# Designing a minibinder for a NUMOD4 domain protein

The site on this NUMOD4 domain-containing protein from Flavobacteriales posed a problem of mixed chemistry. Its helices displayed aromatic and aliphatic side chains among many lysines and arginines, so a partner had to cover greasy surface while accommodating positive charge. The starting binder was a 64-residue pair of helices. All structures and binding effects here were computed, not measured, and may be mistaken.

Target sequence: MSHFVIEKWKEYQIEIPGKVRYAVSNHGRIKSFVDTIESGKILKGAITEGFLFLRYTRQENNKKKYFHHAIHKMVAELFIPKQSDDQEYVLHLDYDKLNNQLYNLKWATYDEMRAHGHKSPAVKEAFKKFQENNIKRDGRKLTSTQVMRIKLKMKRQAEKFSVRKTAKEFNVSEMQIYRIKWGENWGHINV

Starting binder: MKKKYTKGEKKDIREFFFYMFMEVEEDRREDVEEAESEEERKEILKEHAEVIEELKNIMKEALR

Here is the predicted structure of the unmutated complex.
């Protein structure tokens, strides 16, 4: 829906409390504050492996401790109830890891996270390039008939299918057999 | 010309290739278990190294 959601702020409880406290909003913004969230200061965050993080330090026994918390997890923890305990991962529904607005976040299980990740446009493009990187200019090409025979062999043998033995049978590289196998497993993911 | 992937997109791509590497490793383990001689085991390990190296190069190109 195109309606703007009113921004709401909640304090994020940190392990070693200090004078400076932190809050996160349902729009994925973070603040530091002392007295009130309203008087607090919007923070930019830090990017690590494509995700936005809140970073801060605290003193414990005269030593600095460094802390970092993923903003999407902070938002989900404060604003999205889990449906089950095995929902330990937070997805970015639009695949923009910097878009931490509430509408874009969802708790997920490990299996749901994996399935979601395999559908990303970047992964789809990389897989397409992998399939296109089939260019060996000498006798490594399989005919359409041979490819069909390999596919039928994979179905018949299932878990007992051997890439090594099949590559030897058809006198091609193991990588050519893997391309066929992975094309069957992943080729129907939206291209 | 080519699309430049974000750090987050590269992480997703590397994770996708990780599953391919794991499958190749499992196949090698099964092939070694079925080997009938030490010479066959050495051949399997050599063949596996060649597959791993090719897959690494493909991943590098995909991330370029």
């Amino acid at each position: 829906m195109s309606h703007f959601v009113i921004e709401k702020w909640k304090e994020y409880q940190i392990e070693i409390p200090g004078k400076v406290r932190y809050a996160v909003s349902n729009h994925g913004r973070i603040k530091s504050f002392v007295d009130t969230i309203e008087s607090g200061k919007i923070l930019k965050g830090a990017i690590t492996e494509g995700f936005l993080f809140l970073r801060y330090t605290r003193q414990e026994n005269n030593k600095k401790k460094y802390f970092h918390h993923a903003i999407h997890k902070m938002v989900a923890e404060l604003f999205i109830p889990k449906q089950s305990d095995d929902q330990e991962y937070v997805l970015h529904l639009d695949y923009d890891k910097l878009n931490n607005q509430l509408y874009n976040l969802k708790w997920a299980t490990y299996d749901e996270m994996r399935a979601h990740g395999h559908k990303s446009p970047a992964v789809k493009e990389a897989f397409k390039k992998f399939q296109e990187n089939n260019i060996k200019r000498d006798g490594r090409k399989l005919t359409s008939t041979q490819v069909m025979r390999i596919k039928l062999k994979m179905k018949r043998q299932a878990e007992k299918f051997s890439v090594r033995k099949t590559a030897k049978e058809f006198n091609v590289s193991e990588m050519q057999i893997y391309r066929i196998k992975w094309g069957e497993n992943w080729g129907h993911i939206n291209v | 010309m080519k699309k430049k992937y974000t750090k987050g997109e590269k992480k997703d791509i590397r994770e996708f290739f990780f599953y391919m590497f794991m499958e190749v490793e499992e196949d090698r383990r099964e092939d070694v278990e079925e080997a009938e001689s030490e010479e066959e085991r050495k051949e399997i390990l050599k063949e596996h190294a060649e597959v791993i190296e090719e897959l690494k190069n493909i991943m590098k190109e995909a991330l370029r």

Each candidate was compared with the parent sequence, the best design up to that point. Mutations were always in the binder, and three-letter names refer to target residues unless marked as the binder's.

## 1. Positions 43 and 47

The first candidate changed glutamate 43 to phenylalanine and glutamate 47 to glutamine. Both glutamates had formed salt bridges with Arg164 and Lys168. The pair was predicted to be tolerated, with no gain, and was not kept. Those bridges vanished, but the binder's Asp31 picked up Arg164, which may have compensated.

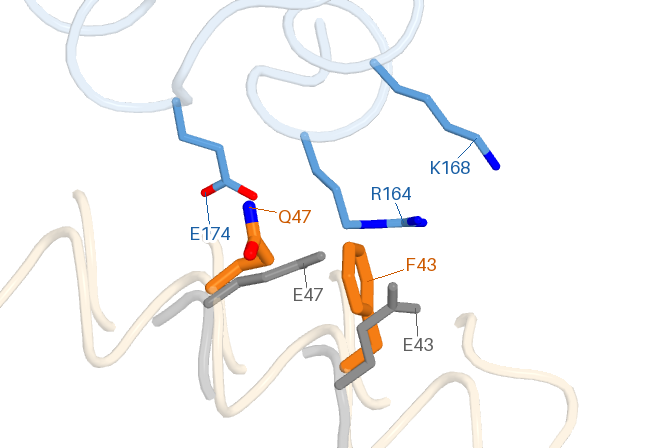
Glutamate 43 to phenylalanine and glutamate 47 to glutamine near Arg164, Lys168 and Glu174, with old side chains gray, new ones orange and target residues blue. Here and below, any dashes link polar atoms that lie close in one sampled model; some don't hold up in repeat predictions, and the text doesn't count them.

## 2. Position 58

Isoleucine 58, which lay against Phe130 from the binder's second helix, was mutated to tyrosine. This was predicted to strengthen binding and entered the parent sequence. The ring retained Phe130 and also reached Asn133, Asn134, Arg137 and Met175. A large aromatic with a polar tip probably suited this half-greasy, half-polar patch.

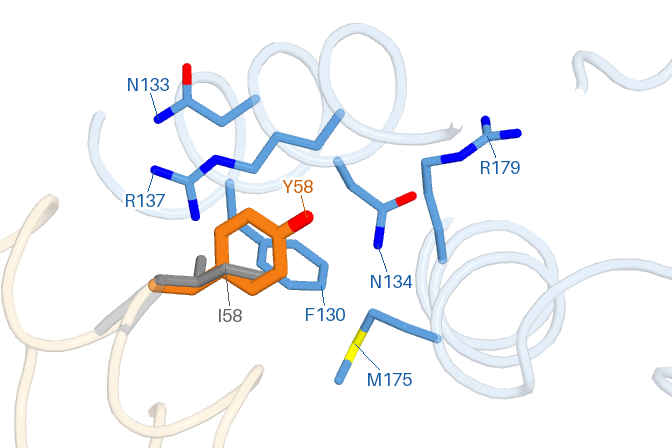
Isoleucine 58 to tyrosine among Phe130, Asn133, Asn134, Arg137 and Met175.

## 3. Position 57

Next came asparagine 57 to glycine, at a position that only grazed Arg137. Expected affinity was essentially unchanged, and the parent stood. Glycine made no lasting contact, suggesting that the asparagine had contributed little.

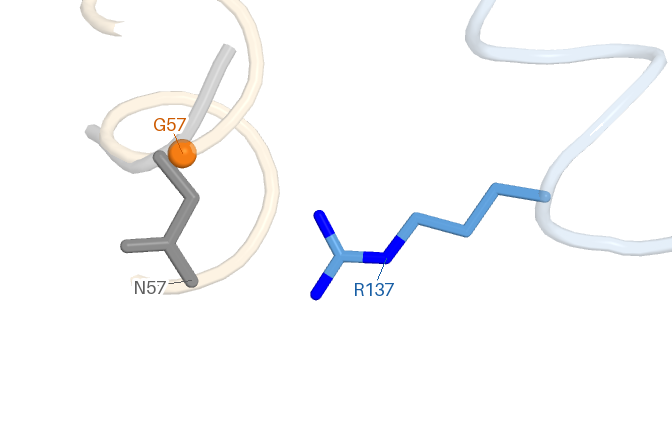
Asparagine 57 to glycine beside Arg137.

## 4. Positions 54 and 58

This candidate combined glutamate 54 to isoleucine with tyrosine 58 to isoleucine. The glutamate had rested on Met175, and the tyrosine on the patch around Phe130. Binding was predicted to weaken greatly, and both were discarded. No reliable bound arrangement emerged, so contacts could not explain the loss. Since the starting binder had docked with isoleucine at 58, suspicion also fell on position 54.

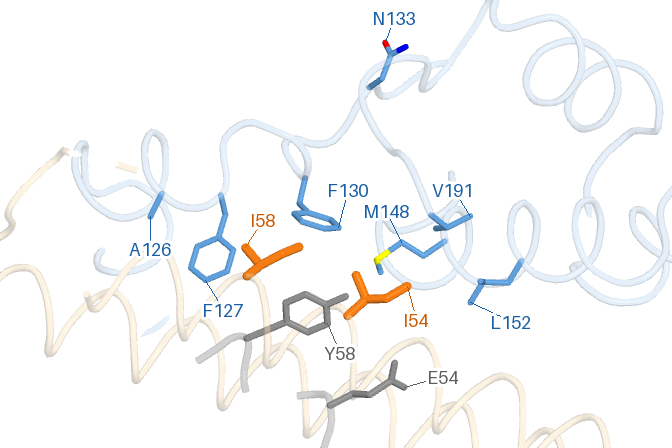
Glutamate 54 to isoleucine and tyrosine 58 to isoleucine, drawn with Ala126, Phe127, Phe130 and Asn133.

## 5. Positions 12 and 44

The mutations were aspartate 12 to threonine and isoleucine 44 to tyrosine. The aspartate had paired with Lys97, while the isoleucine leaned on Arg164. By the model, this candidate was far less likely to bind, and it was dropped. The binder shifted: threonine met Gly117 and Val123, tyrosine hydrogen-bonded to Arg164, and the binder's Lys11 left Glu49 and Phe51. The lost Lys97 bridge may have anchored the first helix, though neither mutation was tested alone.

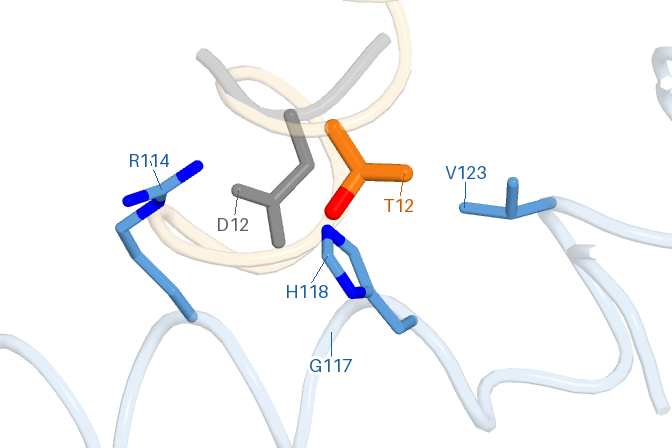
Aspartate 12 to threonine near Gly117 and Val123, with the old binder superimposed on the new pose.

## 6. Positions 5, 24, 47 and 51

Here the mutations were tyrosine 5 to asparagine, valine 24 to phenylalanine, glutamate 47 to tyrosine and valine 51 to isoleucine. The old residues had touched, respectively, Ala122 and Glu125; Tyr178 and Trp182; Arg164 and Lys168; and Glu174 and Tyr178. The set was predicted to be severely damaging and was rejected. Phenylalanine kept Tyr178 but lost Trp182, and the other new residues merely brushed the target. Extra bulk around Tyr178 may have spoiled the fit.

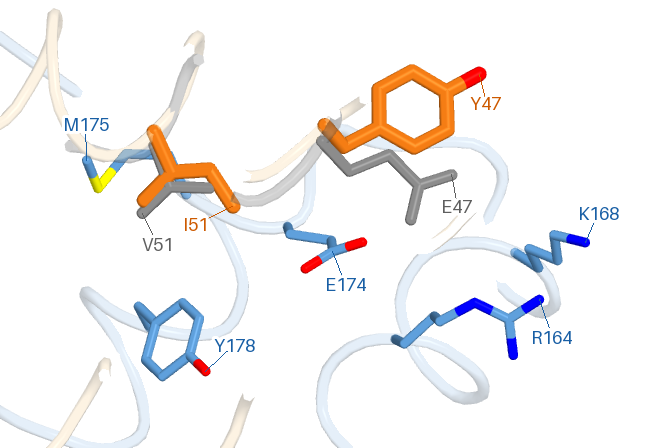
Valine 51 to isoleucine and glutamate 47 to tyrosine near Arg164, Lys168, Glu174 and Tyr178.

## 7. Positions 13, 23, 34 and 47

This candidate carried isoleucine 13 to leucine, glutamate 23 to methionine, glutamate 34 to asparagine and glutamate 47 to arginine. The isoleucine had covered Ala122, Val123 and Ala126. Glutamate 23 had bonded to Lys181 and Trp182, glutamate 34 had skimmed Lys165, and glutamate 47 had bridged to Arg164 and Lys168. The changes were expected to reduce affinity and were set aside. Leucine held only Val123, methionine lay on Trp182 without polar bonds, and arginine met Glu174. Thinner packing and fewer acids facing a basic surface were both plausible causes.

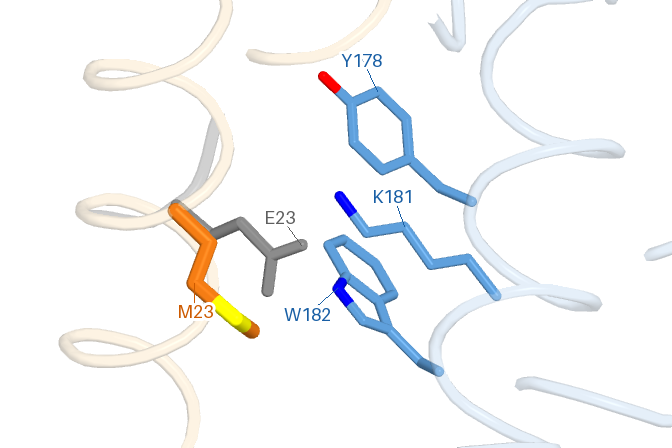
Glutamate 23 to methionine beside Tyr178, Lys181 and Trp182.

## 8. Position 3

Lysine 3, in slight contact with Glu125, was mutated to arginine. The effect was predicted to be neutral, so lysine stayed. Arginine formed a salt bridge with Glu125, but such a pair on a presumably exposed, mobile loop may be worth little.

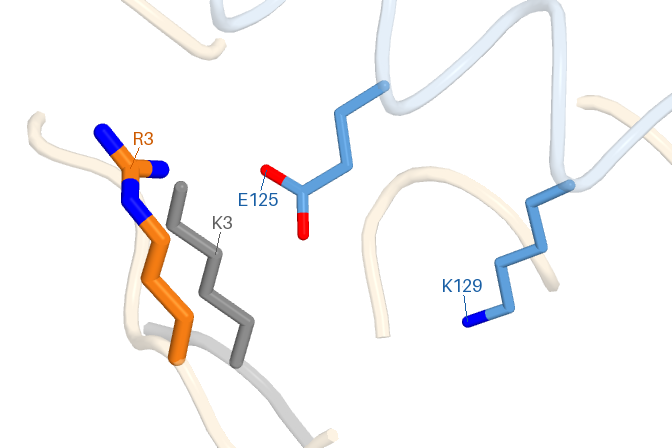
Lysine 3 to arginine near Glu125 and Lys129.

## 9. Positions 19 and 24

Tyrosine 19 to aspartate was paired with valine 24 to isoleucine. The tyrosine had hydrogen-bonded to Tyr110 and lain along Arg114, and the valine had sat on Tyr178 and Trp182. Together they were expected to enhance affinity, and both joined the parent sequence. Aspartate made a salt bridge with Arg114 and a hydrogen bond to His118, the binder's Glu15 also engaged Arg114, and isoleucine kept both aromatic partners. Better charge pairing was a likely reason, although the larger aliphatic group may have shared the credit.

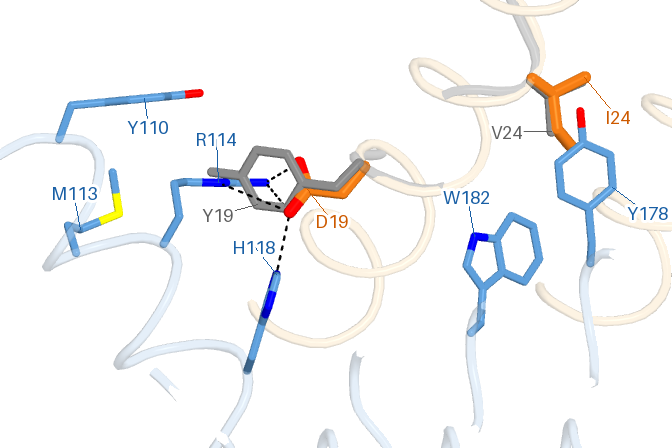
Tyrosine 19 to aspartate and valine 24 to isoleucine, with Tyr110, Arg114, His118, Tyr178 and Trp182.

## 10. Positions 2, 3, 40 and 47

The mutations were lysine 2 to methionine, lysine 3 to arginine, glutamate 40 to serine and glutamate 47 to methionine. The lysines had made little contact, whereas both glutamates bridged to Arg164, and the second also to Lys168. Predicted binding held level, and the parent remained. Methionine 2 settled on Ala126 and Lys129, arginine paired with Glu125, and serine hydrogen-bonded to Arg164. These gains perhaps offset the lost bridges.

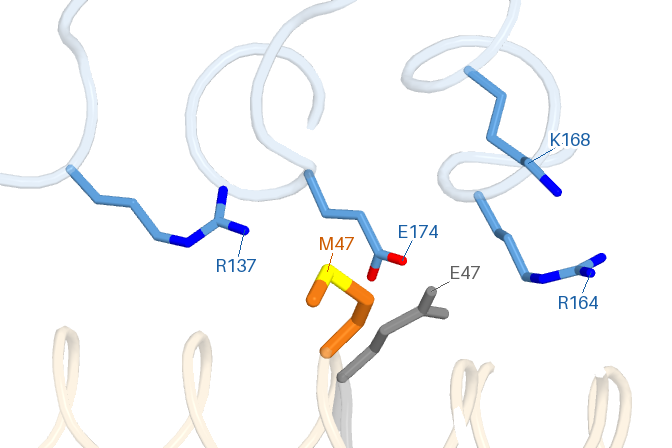
Glutamate 47 to methionine near Arg164, Lys168 and Glu174.

## 11. Positions 27 and 47

Aspartate 27 to glutamine accompanied glutamate 47 to tyrosine. The aspartate had hydrogen-bonded to Tyr178, and the glutamate had paired with Arg164 and Lys168. The model found this candidate about as likely to bind as the parent, which was retained. Glutamine still lay against Tyr178, while tyrosine only grazed Glu174. The lost polar bonds seemed dispensable, and tyrosine 47 became an unlikely sole culprit for candidate 6.

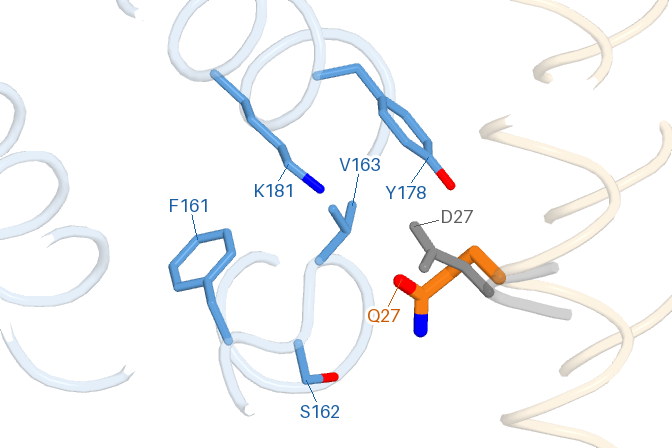
Aspartate 27 to glutamine beside Val163, Tyr178 and Lys181.

## 12. Positions 2, 15, 54 and 58

This set comprised lysine 2 to glutamate, glutamate 15 to valine, glutamate 54 to methionine and tyrosine 58 to leucine. The lysine had no stable partner, the glutamates touched Arg114 and Met175 respectively, and the tyrosine covered the Phe130 patch. It was predicted to weaken binding and went no further. Valine gave up the Arg114 salt bridge, but methionine and leucine kept their predecessors' neighbours. The contacts left the cause unclear, though leucine may have filled the patch less well.

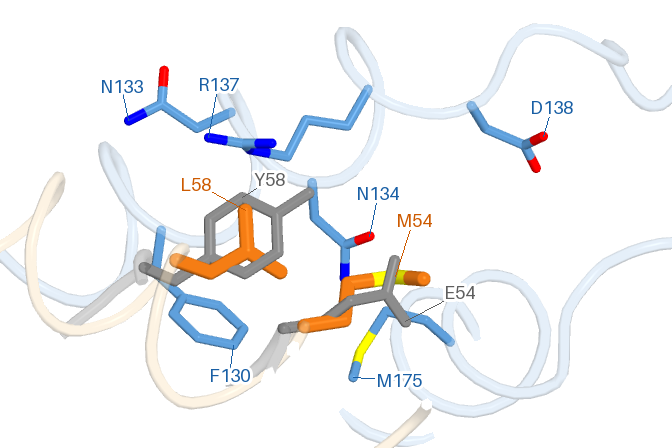
Tyrosine 58 to leucine and glutamate 54 to methionine around Phe130, Asn133, Arg137 and Met175.

## 13. Positions 16 and 43

Phenylalanine 16 to leucine came with glutamate 43 to aspartate. The ring had nestled among His118, Val123, Phe127 and Trp186, and the glutamate had reached Arg164 and Lys168. Both were predicted to be tolerated, but brought no advantage and were not adopted. Leucine preserved the greasy contacts while losing His118, and the shorter acid hardly reached Arg164. This pocket apparently did not require an aromatic ring.

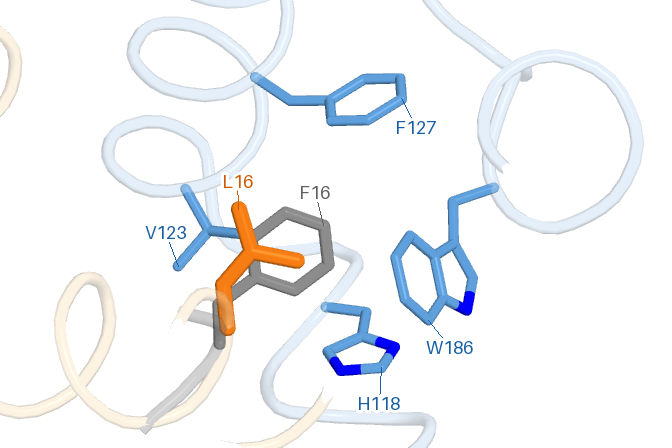
Phenylalanine 16 to leucine among His118, Val123, Phe127 and Trp186.

## 14. Positions 5, 9, 55 and 58

The candidate bore tyrosine 5 to aspartate, glutamate 9 to asparagine, leucine 55 to histidine and tyrosine 58 to phenylalanine. The first two positions had touched Ala122, with tyrosine 5 also bonding to Glu125; the others lay on Met175 and the Phe130 patch. Affinity was expected to fall, so the parent was kept. Aspartate lost contact and histidine scarcely met Met175, while asparagine and phenylalanine retained their partners. Lost hydrophobic packing at 5 or 55 may have been responsible.

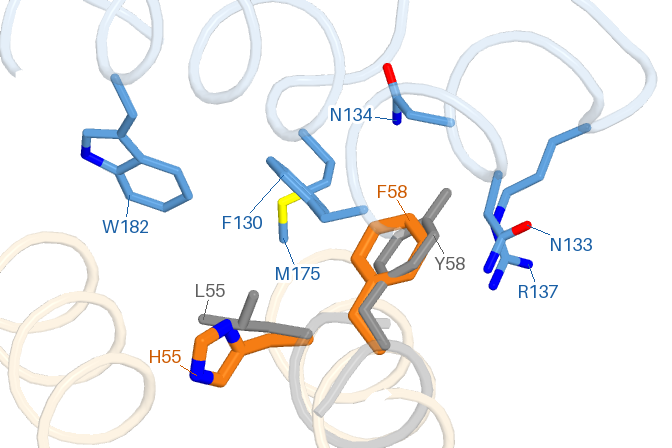
Tyrosine 58 to phenylalanine and leucine 55 to histidine near Phe130, Met175 and Trp182.

## 15. Positions 16, 19, 24 and 30

The changes were phenylalanine 16 to glutamine, aspartate 19 to proline, isoleucine 24 to methionine and glutamate 30 to serine. The first three had engaged the Phe127 pocket, Arg114 and His118, and Tyr178 and Trp182, respectively; the glutamate had no steady partner. The combination was predicted to be damaging and was abandoned. Glutamine hydrogen-bonded to His118 but lost Trp186, methionine added Met175, and the salt bridges to Arg114 disappeared. Proline, which lacks a backbone NH, may also have strained the helix.

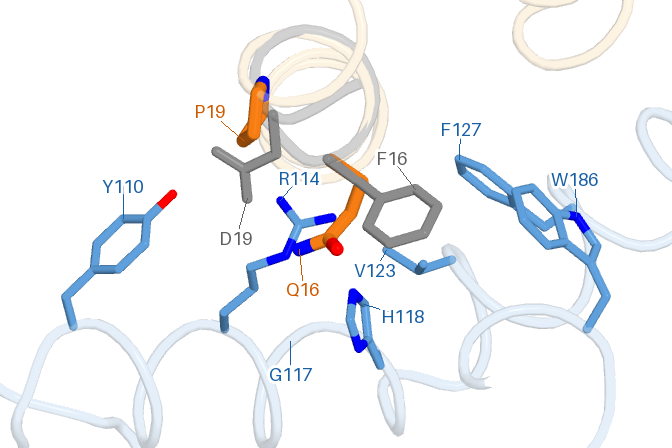
Phenylalanine 16 to glutamine and aspartate 19 to proline, with Arg114, His118, Phe127 and Trp186.

## 16. Positions 2, 13, 16 and 47

This candidate introduced lysine 2 to aspartate, isoleucine 13 to histidine, phenylalanine 16 to asparagine and glutamate 47 to lysine. Lysine 2 had been unengaged, positions 13 and 16 had covered the surface around Val123, and glutamate 47 had bridged to Arg164 and Lys168. A steep loss of binding was predicted, and nothing was carried forward. The binder moved, histidine found no partner, asparagine held only His118, and the binder's Asp12 parted from Lys97. Making neighbouring hydrophobic anchors polar probably unseated the first helix.

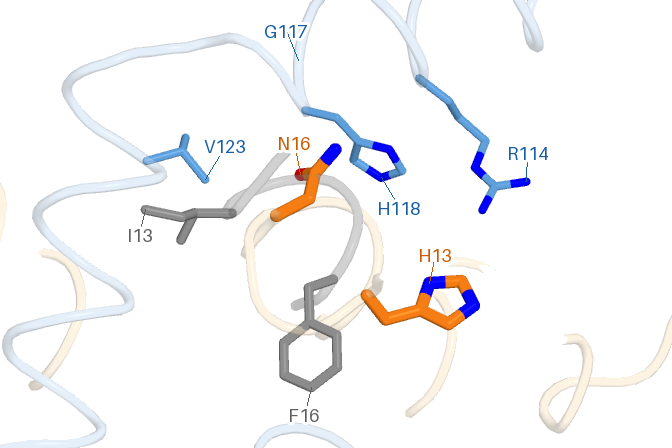
Phenylalanine 16 to asparagine and isoleucine 13 to histidine near His118 and Val123, with the old binder superimposed on the new pose.

## 17. Positions 16, 54, 58 and 61

The mutations were phenylalanine 16 to methionine, glutamate 54 to leucine, tyrosine 58 to lysine and glutamate 61 to isoleucine. In order, the old residues had occupied the Phe127 pocket, touched Met175, covered the Phe130 patch and skimmed Asn133. By the model, the result was less likely to bind, and the parent stood. Methionine and leucine largely preserved the packing. Lysine hydrogen-bonded to Asn134, but lost Met175 and brought positive charge close to Arg137, a plausible penalty.

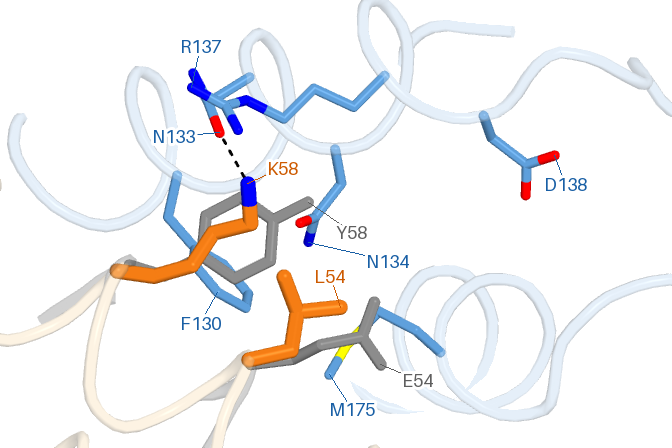
Tyrosine 58 to lysine and glutamate 54 to leucine near Phe130, Asn134, Arg137 and Met175.

## 18. Positions 5, 11, 15 and 23

This candidate joined tyrosine 5 to histidine, lysine 11 to tyrosine, glutamate 15 to methionine and glutamate 23 to aspartate. The old residues had touched, respectively, Ala122 and Glu125; Glu49 and Phe51; Arg114; and Lys181 and Trp182. The set was predicted to be advantageous and became the parent sequence. Histidine made little contact, tyrosine lay on Glu49 and Phe51, and methionine traded a salt bridge for packing along Arg114. Aspartate kept both polar bonds, and the binder's Asp27 also reached Lys181. Better packing or charge pairing could have explained the gain, but no mutation was isolated.

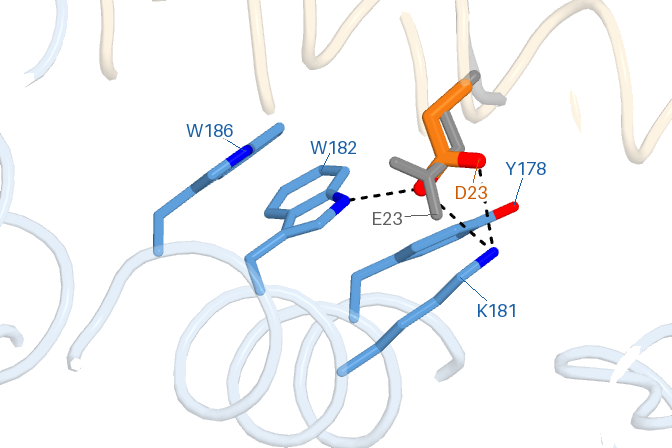
Glutamate 23 to aspartate beside Tyr178, Lys181, Trp182 and Trp186.

## The resulting design

Candidate 18 was the best overall, combining its mutations with those of candidates 2 and 9. It had a confidently modelled interface and was predicted to bind far better than the start.

Final binder: MKKKHTKGEKYDIRMFFFDMFMDIEEDRREDVEEAESEEERKEILKEHAEVIEELKNYMKEALR

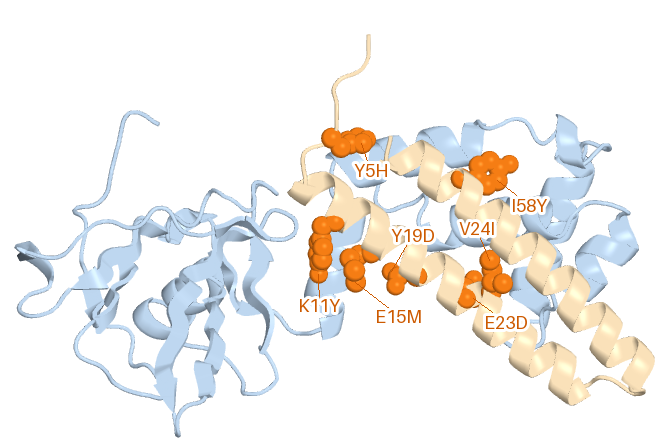
The final complex, with the target pale blue, the binder pale orange and side chains that differ from the start as orange spheres.

## What this target asked of a binder

The predictions favored a hydrophobic stripe on the binder's first helix: isoleucine at 13 against Ala122, Val123 and Ala126, phenylalanine or leucine at 16 against Phe127 and Trp186, methionine at 20 against Phe127, Phe130 and Trp182, and a compact aliphatic at 24 against Tyr178 and Trp182. On the second helix, they favored leucine at 55 and tyrosine at 58 around Phe130. Only the tyrosine's predicted benefit was shown in isolation.

Beside this stripe, the favored designs placed acids at binder positions 12, 19 and 23, facing Lys97, Arg114 and Lys181. The acids at 40, 43 and 47 were more negotiable, and an added salt bridge from position 3 brought no predicted gain.

With the caution that these changes came in combinations, the predictions argued against polar residues at 13, 16 or 55, proline at 19, an aromatic at 24, isoleucine at 54, positive charge at 58, and giving up the acid that faced Lys97.